Biochemist: What is the target?

Structural biologist: It is the epsilon subunit of F1 ATP synthase from an unclassified Elusimicrobiota bacterium, or possibly one domain of it. The binder is a nanobody, and the site is mostly beta strand, with hydrophobic side chains beside charged ones and a short loop.

Biochemist: The target sequence is: MNNTVLLEIISPDKVFFSGQVRSIICPSEDGALGVLPGHCPLIAHLKPGKLQVTDSGGKKEEFSIRGGFLQVDPHHVTIYTIPS

The starting nanobody is: DVQLVESGGGLVQPGGSLRLSCAASGRTSSIAISGWFRQAPGKEREFVVAIVAGVPIYDAVSLEGRFTISRDNAKNTVYLQINSLRPEDTAVYYCASGRRFRGDRKITPEAMDYWGQGTLVTVSS

Predicted complex (target, then binder):
């Protein structure tokens, strides 16, 4: 209903998060990168840092990652994080 | 806004197999986790298995390899294959789904947003 996109945060051996979100701010190589629902296709390299996620109800959450990469499709955002 | 309908329960002999189905309808794009719980007579509802992002998550009971979860995304249907059935598997099996999953938290009934009505599995002795 509201403008949201499915976010999955995964590694080769486990799932850290799955849910509909309003926005994602990622620690890309070139600085903070914002992803909103409907964002054009994108692949970006992520450095170690914090993901900032706004859930469907507007609540902000943070996830620490050790780097990885971001894959954006208009309805599905996947963050592939490096195993610790 | 999400409806879950289980099917496939019944009476089986020990050592037999069943395949349970859970068809989802409504706003299914909001579902992040789908799974199965069961409740034996006189016991609390317990987690059996779930699937998140295509990855199965098993409880200790499921570690014997007798339970296999799978998902058909085109049909919005989740399956539970139960092999080598034992009398202690007798229970009402519930399909459940949730809008959100965090990997650092236990999967509990309270974490689920939608429930089916349950399907009875009886393993005769």
């Amino acid at each position: 209903m509201n403008n949201t996109v499915l976010l999955e945060i995964i590694s080769p051996d486990k799932v850290f998060f799955s849910g509909q979100v309003r926005s994602i701010i990622c620690p890309s190589e070139d600085g903070a990168l914002g992803v909103l629902p409907g964002h054009c296709p994108l692949i970006a390299h992520l450095k170690p840092g914090k993901l900032q996620v706004t859930d469907s109800g507007g609540k902000k959450e943070e996830f620490s990652i050790r780097g990885g990469f971001l894959q954006v499709d208009p309805h599905h955002v996947t963050i592939y994080t490096i195993p610790s | 806004d999400v409806q879950l309908v289980e099917s496939g329960g019944g009476l089986v002999q020990p050592g037999g197999s069943l395949r349970l189905s859970c068809a989802a309808s409504g706003r299914t794009s909001s579902i992040a986790i789908s799974g199965w719980f069961r409740q034996a007579p006189g016991k609390e509802r317990e987690f059996v298995v779930a699937i998140v992002a295509g990855v199965p998550i098993y409880d200790a009971v499921s570690l014997e390899g007798r339970f296999t979860i799978s998902r058909d995304n085109a049909k919005n249907t989740v399956y539970l294959q139960i092999n080598s059935l034992r009398p202690e598997d007798t229970a009402v099996y519930y399909c459940a789904s949730g809008r959100r999953f965090r990997g650092d938290r236990k999967i509990t009934p309270e974490a689920m947003d939608y429930w089916g009505q349950g399907t009875l599995v009886t393993v005769s002795s």

How do I read the positions and results?

Structural biologist: Numbering runs sequentially along each chain, with no antibody scheme. The site spans target Glu8 to Gln20, plus Asp55, Lys59, Glu61 and Phe63. However believable they look, all structures and binding effects here are computed, not measured. Each candidate is compared with the baseline, the best design up to that point.

Biochemist: What does F101M do in CDR3?

Structural biologist: It is predicted to weaken binding. The binder's Phe101 rests against target Val15, and its backbone hydrogen-bonds to that of target Ser18. With methionine there is no reliable pose, so the flat ring may provide support that a flexible chain cannot.

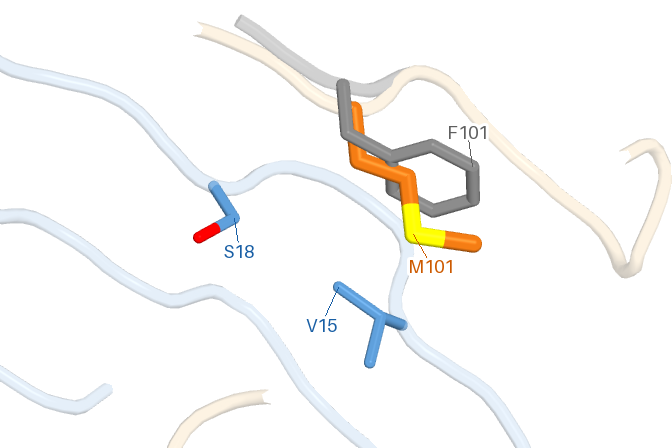
F101M near target Val15 and Ser18, with the old side chain gray, the new one orange and target residues blue. Throughout, dashed lines are the polar contacts of just the one model drawn; the text goes by what most predictions agree on, which may be fewer bonds.

Biochemist: And F101I?

Structural biologist: Predicted affinity decreases, again without a trustworthy placement. Isoleucine is hydrophobic, but it branches next to the backbone and probably fits poorly where the ring meets target Val15.

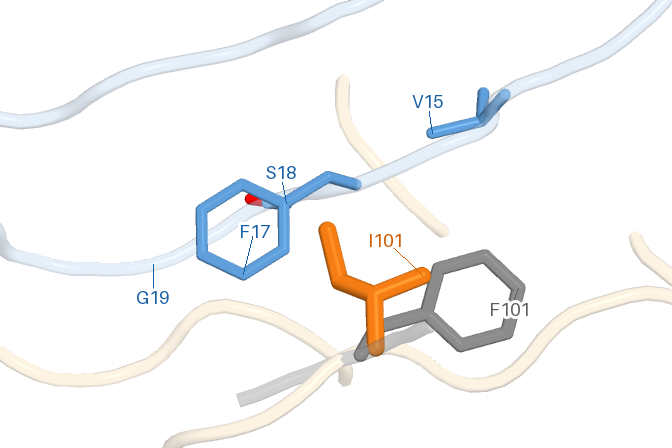
F101I, laid onto the earlier design's pose, with target Val15, Phe17, Ser18 and Gly19.

Biochemist: What about V52T in CDR2?

Structural biologist: That candidate is a poorer predicted binder. The binder's Val52 also touches target Val15. Threonine has nearly the same shape but trades a methyl for a hydroxyl, and the pose becomes uncertain. I infer that this contact favors a nonpolar partner.

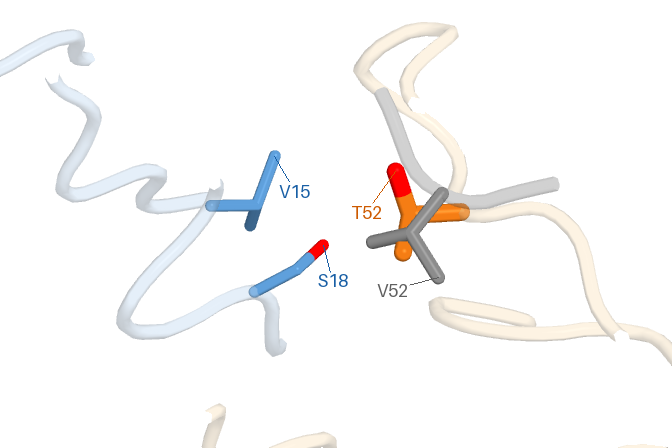
V52T with target Val15 and Ser18.

Biochemist: How does A32I fare in CDR1?

Structural biologist: It is predicted to weaken binding. The binder's Ala32 sits against target Ser18, and the isoleucine version cannot be placed with confidence. There may be room for little more than a methyl group.

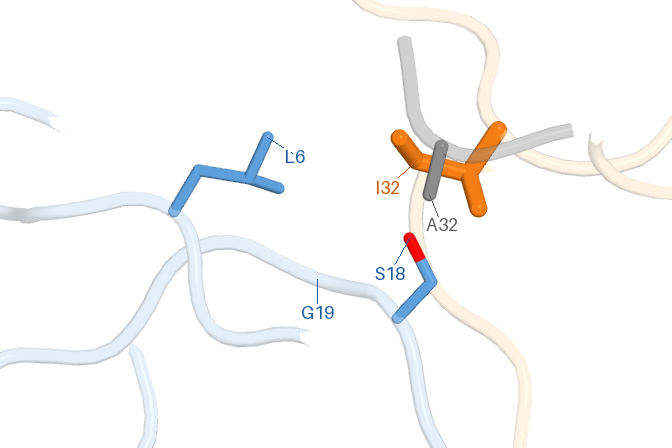
A32I with target Leu6, Ser18 and Gly19.

Biochemist: What happens with F101L?

Structural biologist: Predicted affinity decreases, and no dependable pose emerges. Leucine, isoleucine and methionine all fall short of phenylalanine, which suggests that hydrophobicity alone is not enough beside target Val15. The ring's size or shape seems to matter.

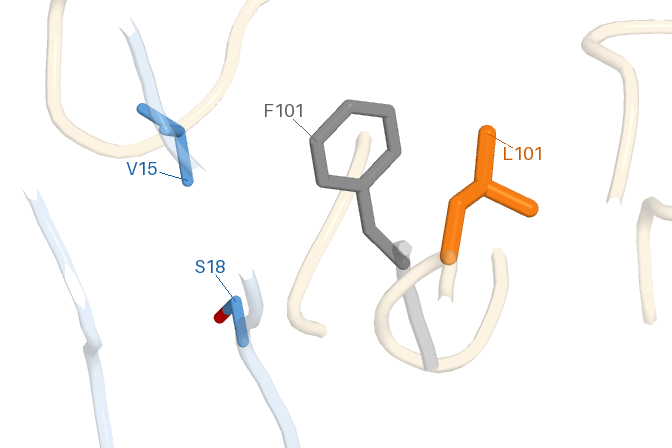
F101L, laid onto the earlier design's pose, with target Val15 and Ser18.

Biochemist: And S29T in CDR1?

Structural biologist: Predicted binding is essentially unchanged. Serine and threonine both only graze target Gln20, so the extra methyl has little to act on. The starting design remains the baseline.

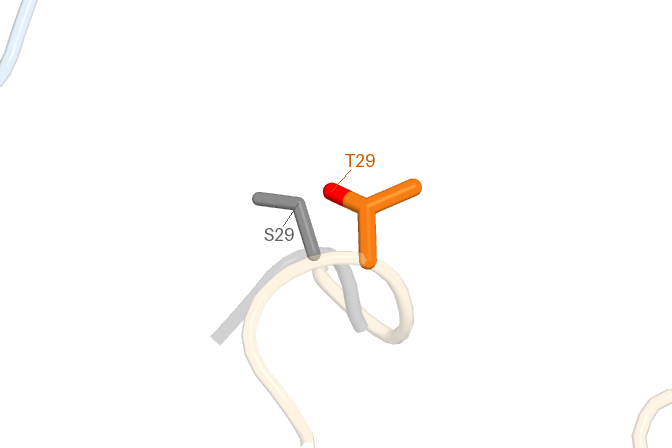
S29T, with no target residue close enough to be drawn.

Biochemist: What does A53Q do in CDR2?

Structural biologist: It makes a poorer predicted binder. The binder's Ala53 lightly brushes target Glu8 and Val15, whereas glutamine leaves the pose unresolved. A light contact need not mean spare room, and a longer polar chain may crowd this spot.

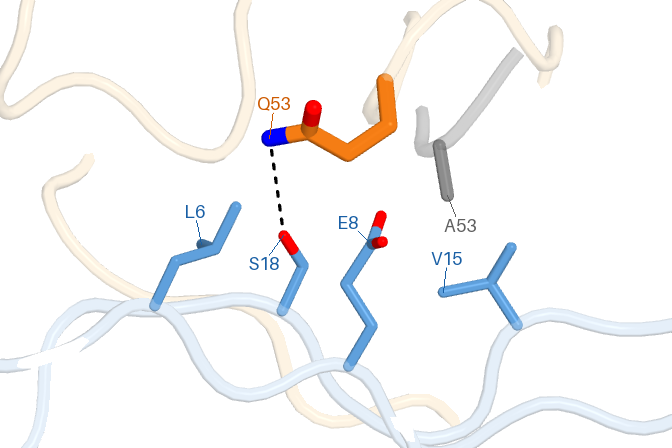
A53Q with target Leu6, Glu8, Val15 and Ser18.

Biochemist: How about S30I in CDR1?

Structural biologist: Predicted affinity stays about level. The binder's Ser30 has no consistent target contact, while isoleucine reaches target Gln20. Elsewhere, though, binder Arg102 loses its packing with target Phe63. The gain and loss may cancel, and the swap is not kept.

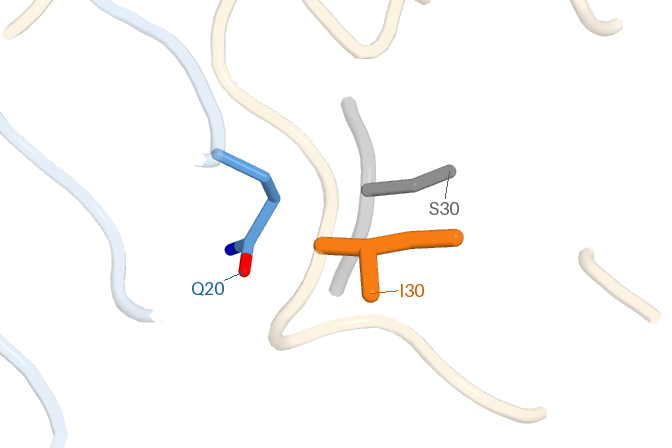
S30I with target Gln20.

Biochemist: What comes of R100G in CDR3?

Structural biologist: It is predicted to weaken binding. The binder's Arg100 lies against target Phe17 and forms salt bridges with target Asp55 and Glu61. Glycine has no side chain for either job and may also loosen the loop. No convincing pose remains.

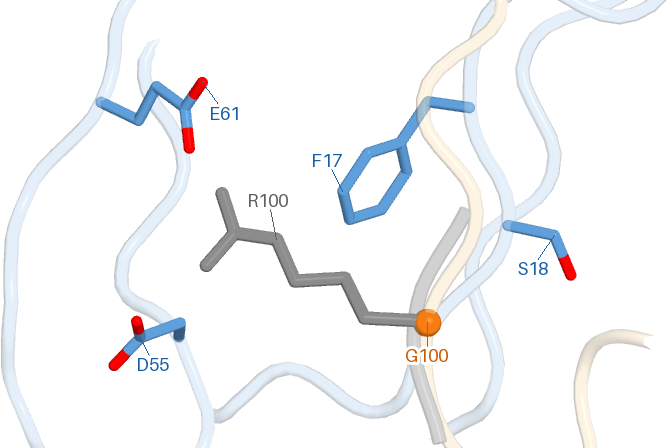
R100G with target Phe17, Ser18, Asp55 and Glu61.

Biochemist: And G103R, in the same loop?

Structural biologist: Predicted binding hardly moves. The binder's Gly103 makes a backbone-to-backbone hydrogen bond with target Phe16. Arginine retains it and adds packing with target Lys14, Val15 and Phe16. Those contacts do not explain the flat result, and glycine stays.

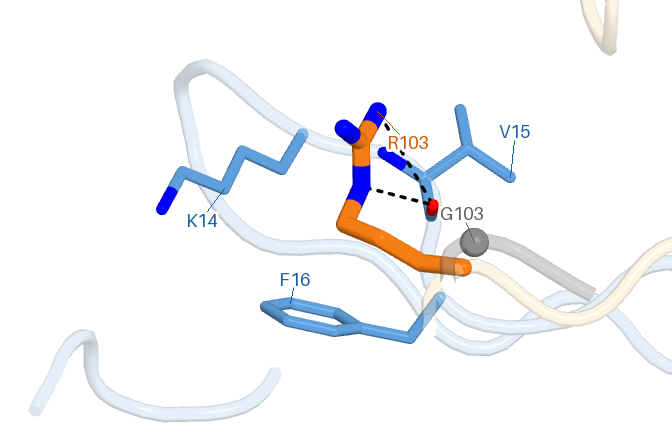
G103R with target Lys14, Val15 and Phe16.

Biochemist: What does R100K do?

Structural biologist: Predicted affinity increases. Like arginine, lysine lies against target Phe17 and pairs with target Asp55 and Glu61, though it also comes near the like charge of target Lys59. Its slimmer tip may fit more easily, but the contacts show no clear reason for the gain. This becomes the baseline.

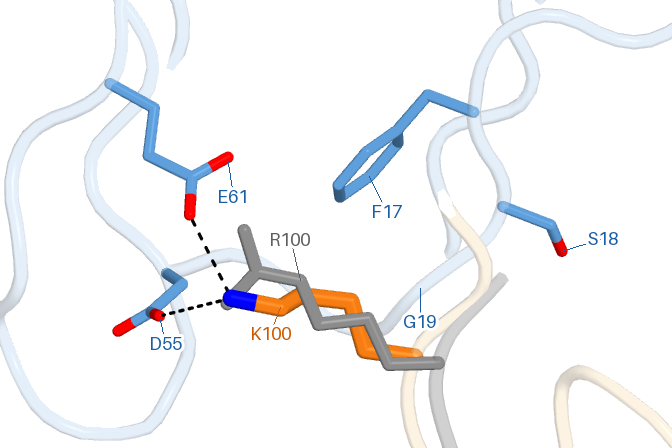
R100K with target Phe17, Ser18, Gly19, Asp55 and Glu61.

Biochemist: How does A53E fare on that baseline?

Structural biologist: It is a poorer predicted binder. Alanine's light touch on target Glu8 and Val15 gives way to an uncertain pose. Repulsion from Glu8 could contribute, but neutral glutamine also fares badly, so size or polarity is the likelier shared cause.

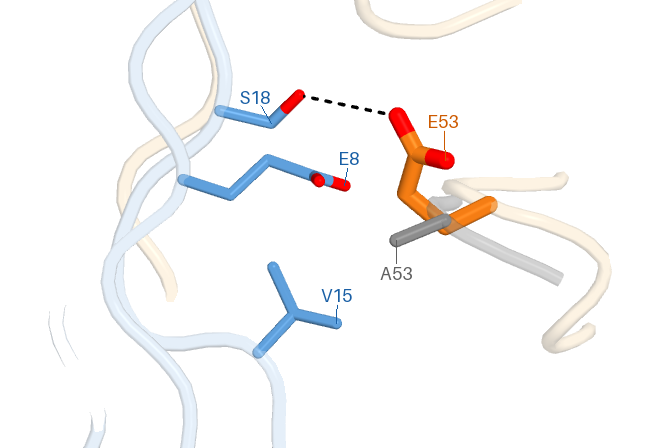
A53E with target Glu8, Val15 and Ser18.

Biochemist: What about K100Y?

Structural biologist: Predicted affinity is about the same. Tyrosine gives up the salt bridges with target Asp55 and Glu61, along with the closeness to Lys59. It contacts target Phe17, Gly19 and Asp55, and hydrogen-bonds to Ser56 and the backbones of Gln20 and Ser56. Positive charge therefore seems optional if a long side chain covers Phe17 and finds polar partners. Lysine stays in the baseline.

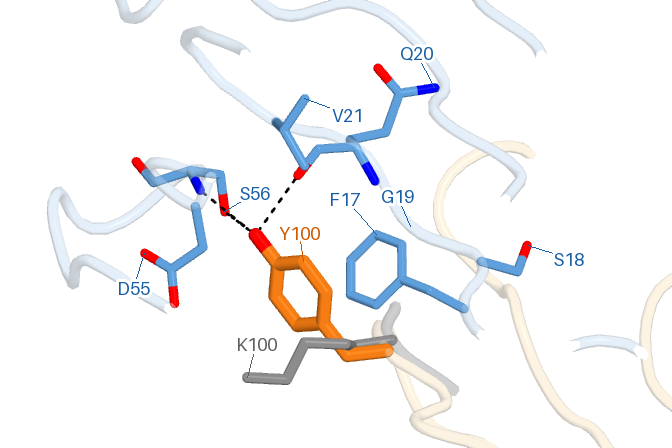
K100Y with target Phe17, Ser18, Gly19, Gln20, Val21, Asp55 and Ser56.

Biochemist: And R102V in CDR3?

Structural biologist: It is predicted to strengthen binding greatly. In the baseline, the binder's Arg102 forms a salt bridge with target Glu61 and touches target Phe63. Valine sits against both Phe17 and Phe63. Meanwhile, binder Lys100 gains packing with Glu61, and binder Arg105 forms a salt bridge to it, despite nearing target Lys59. A compact hydrophobic group probably suits the aromatic patch, while its neighbors satisfy the acid. The swap joins R100K in the baseline.

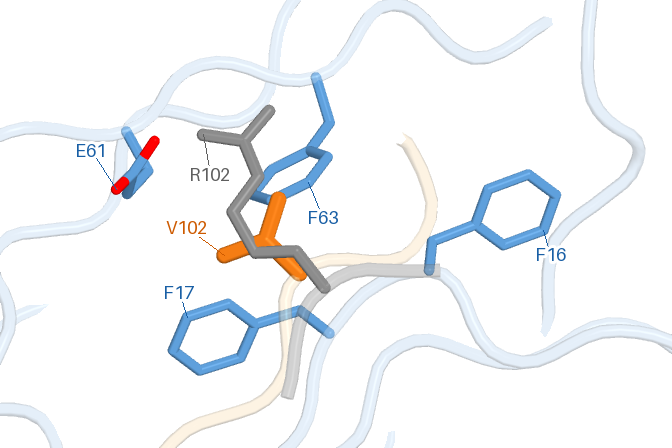
R102V with target Phe16, Phe17, Glu61 and Phe63.

Biochemist: What happens with A32N?

Structural biologist: Predicted affinity decreases sharply. The binder's Ala32 nestles against target Ser18, and asparagine yields no credible pose. Since both a larger polar residue and a larger hydrophobic one do worse here, limited space is the simplest inference.

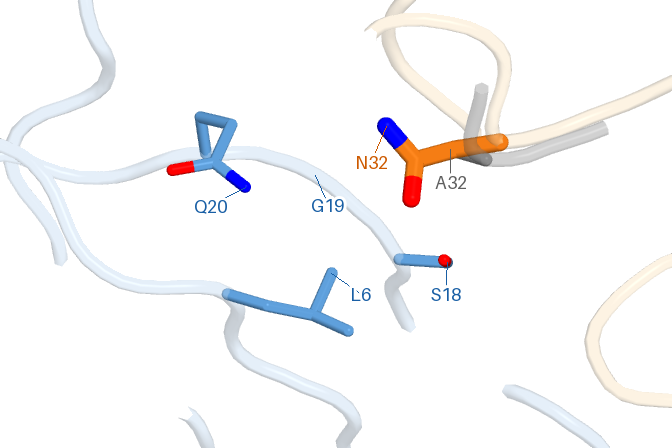
A32N with target Leu6, Ser18, Gly19 and Gln20.

Biochemist: How about V55R in CDR2?

Structural biologist: That candidate is a better predicted binder. The binder's Val55 touches only target Val15. Arginine keeps that contact, extends to target Ile10, and hydrogen-bonds to the backbone of target Ser11, Pro12 and Lys14. Its long stem can cover hydrophobic surface while its tip donates to the loop's carbonyls, which plausibly explains the gain. It enters the baseline.

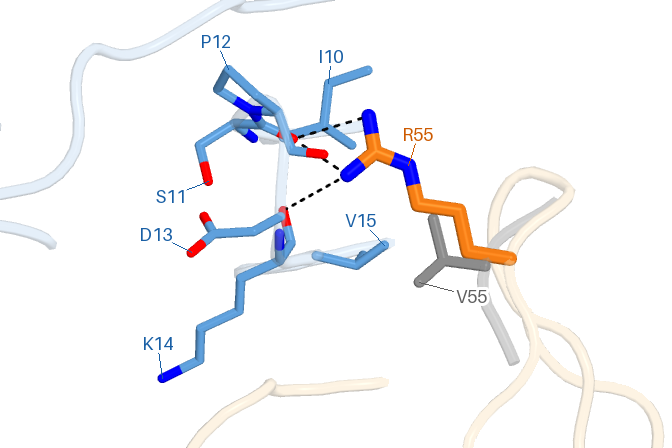
V55R with target Ile10, Ser11, Pro12, Asp13, Lys14 and Val15.

Biochemist: And S29N?

Structural biologist: It leaves predicted binding much as it is. Asparagine, like serine, only skims target Gln20. Together with the threonine result, this suggests a peripheral position, and the baseline holds.

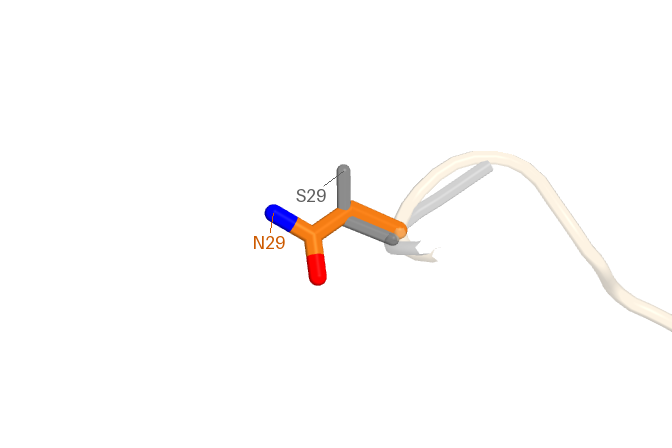
S29N, with no target residue close enough to be drawn.

Biochemist: Which design is best overall?

Structural biologist: The one carrying R100K+R102V+V55R. It is a far better predicted binder than the start, and its interface is modelled with confidence. Its sequence is: DVQLVESGGGLVQPGGSLRLSCAASGRTSSIAISGWFRQAPGKEREFVVAIVAGRPIYDAVSLEGRFTISRDNAKNTVYLQINSLRPEDTAVYYCASGRKFVGDRKITPEAMDYWGQGTLVTVSS

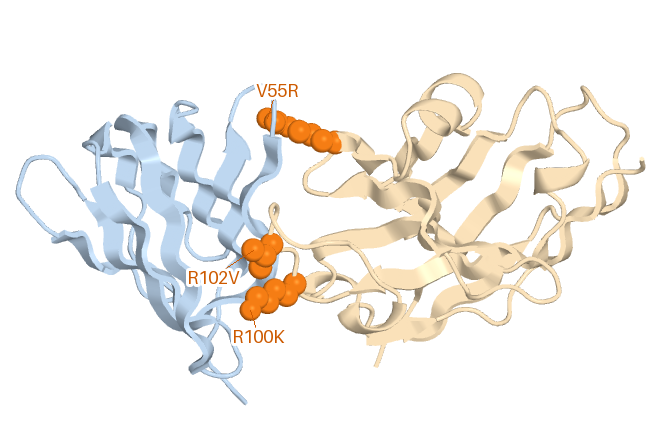
The whole final complex, with the target pale blue, the binder pale orange and the side chains that differ from the start as orange spheres.

Biochemist: So what does this target want from a binder?

Structural biologist: The predictions favor a CDR3 that runs along the target's strand, with binder residues 101 and 103 making backbone hydrogen bonds to target Ser18 and Phe16. They favor phenylalanine at binder 101 and nonpolar valine at 52, both against target Val15, and a compact hydrophobic residue at 102 against target Phe17 and Phe63.

Binder 100 does best with a long side chain that covers target Phe17 and makes polar contacts, either lysine through salt bridges or tyrosine through hydrogen bonds. Binder Arg105 helps pair with target Glu61, though that position is untested. At binder 55, the predictions favor arginine reaching the backbone around target Pro12.

They argue against enlarging the binder's Ala32 or Ala53, putting a hydroxyl at 52, replacing the ring at 101 with a nonaromatic chain, or stripping the side chain from 100. The swaps tried at binder 29, 30 and 103 bring no predicted benefit, even where they add contacts.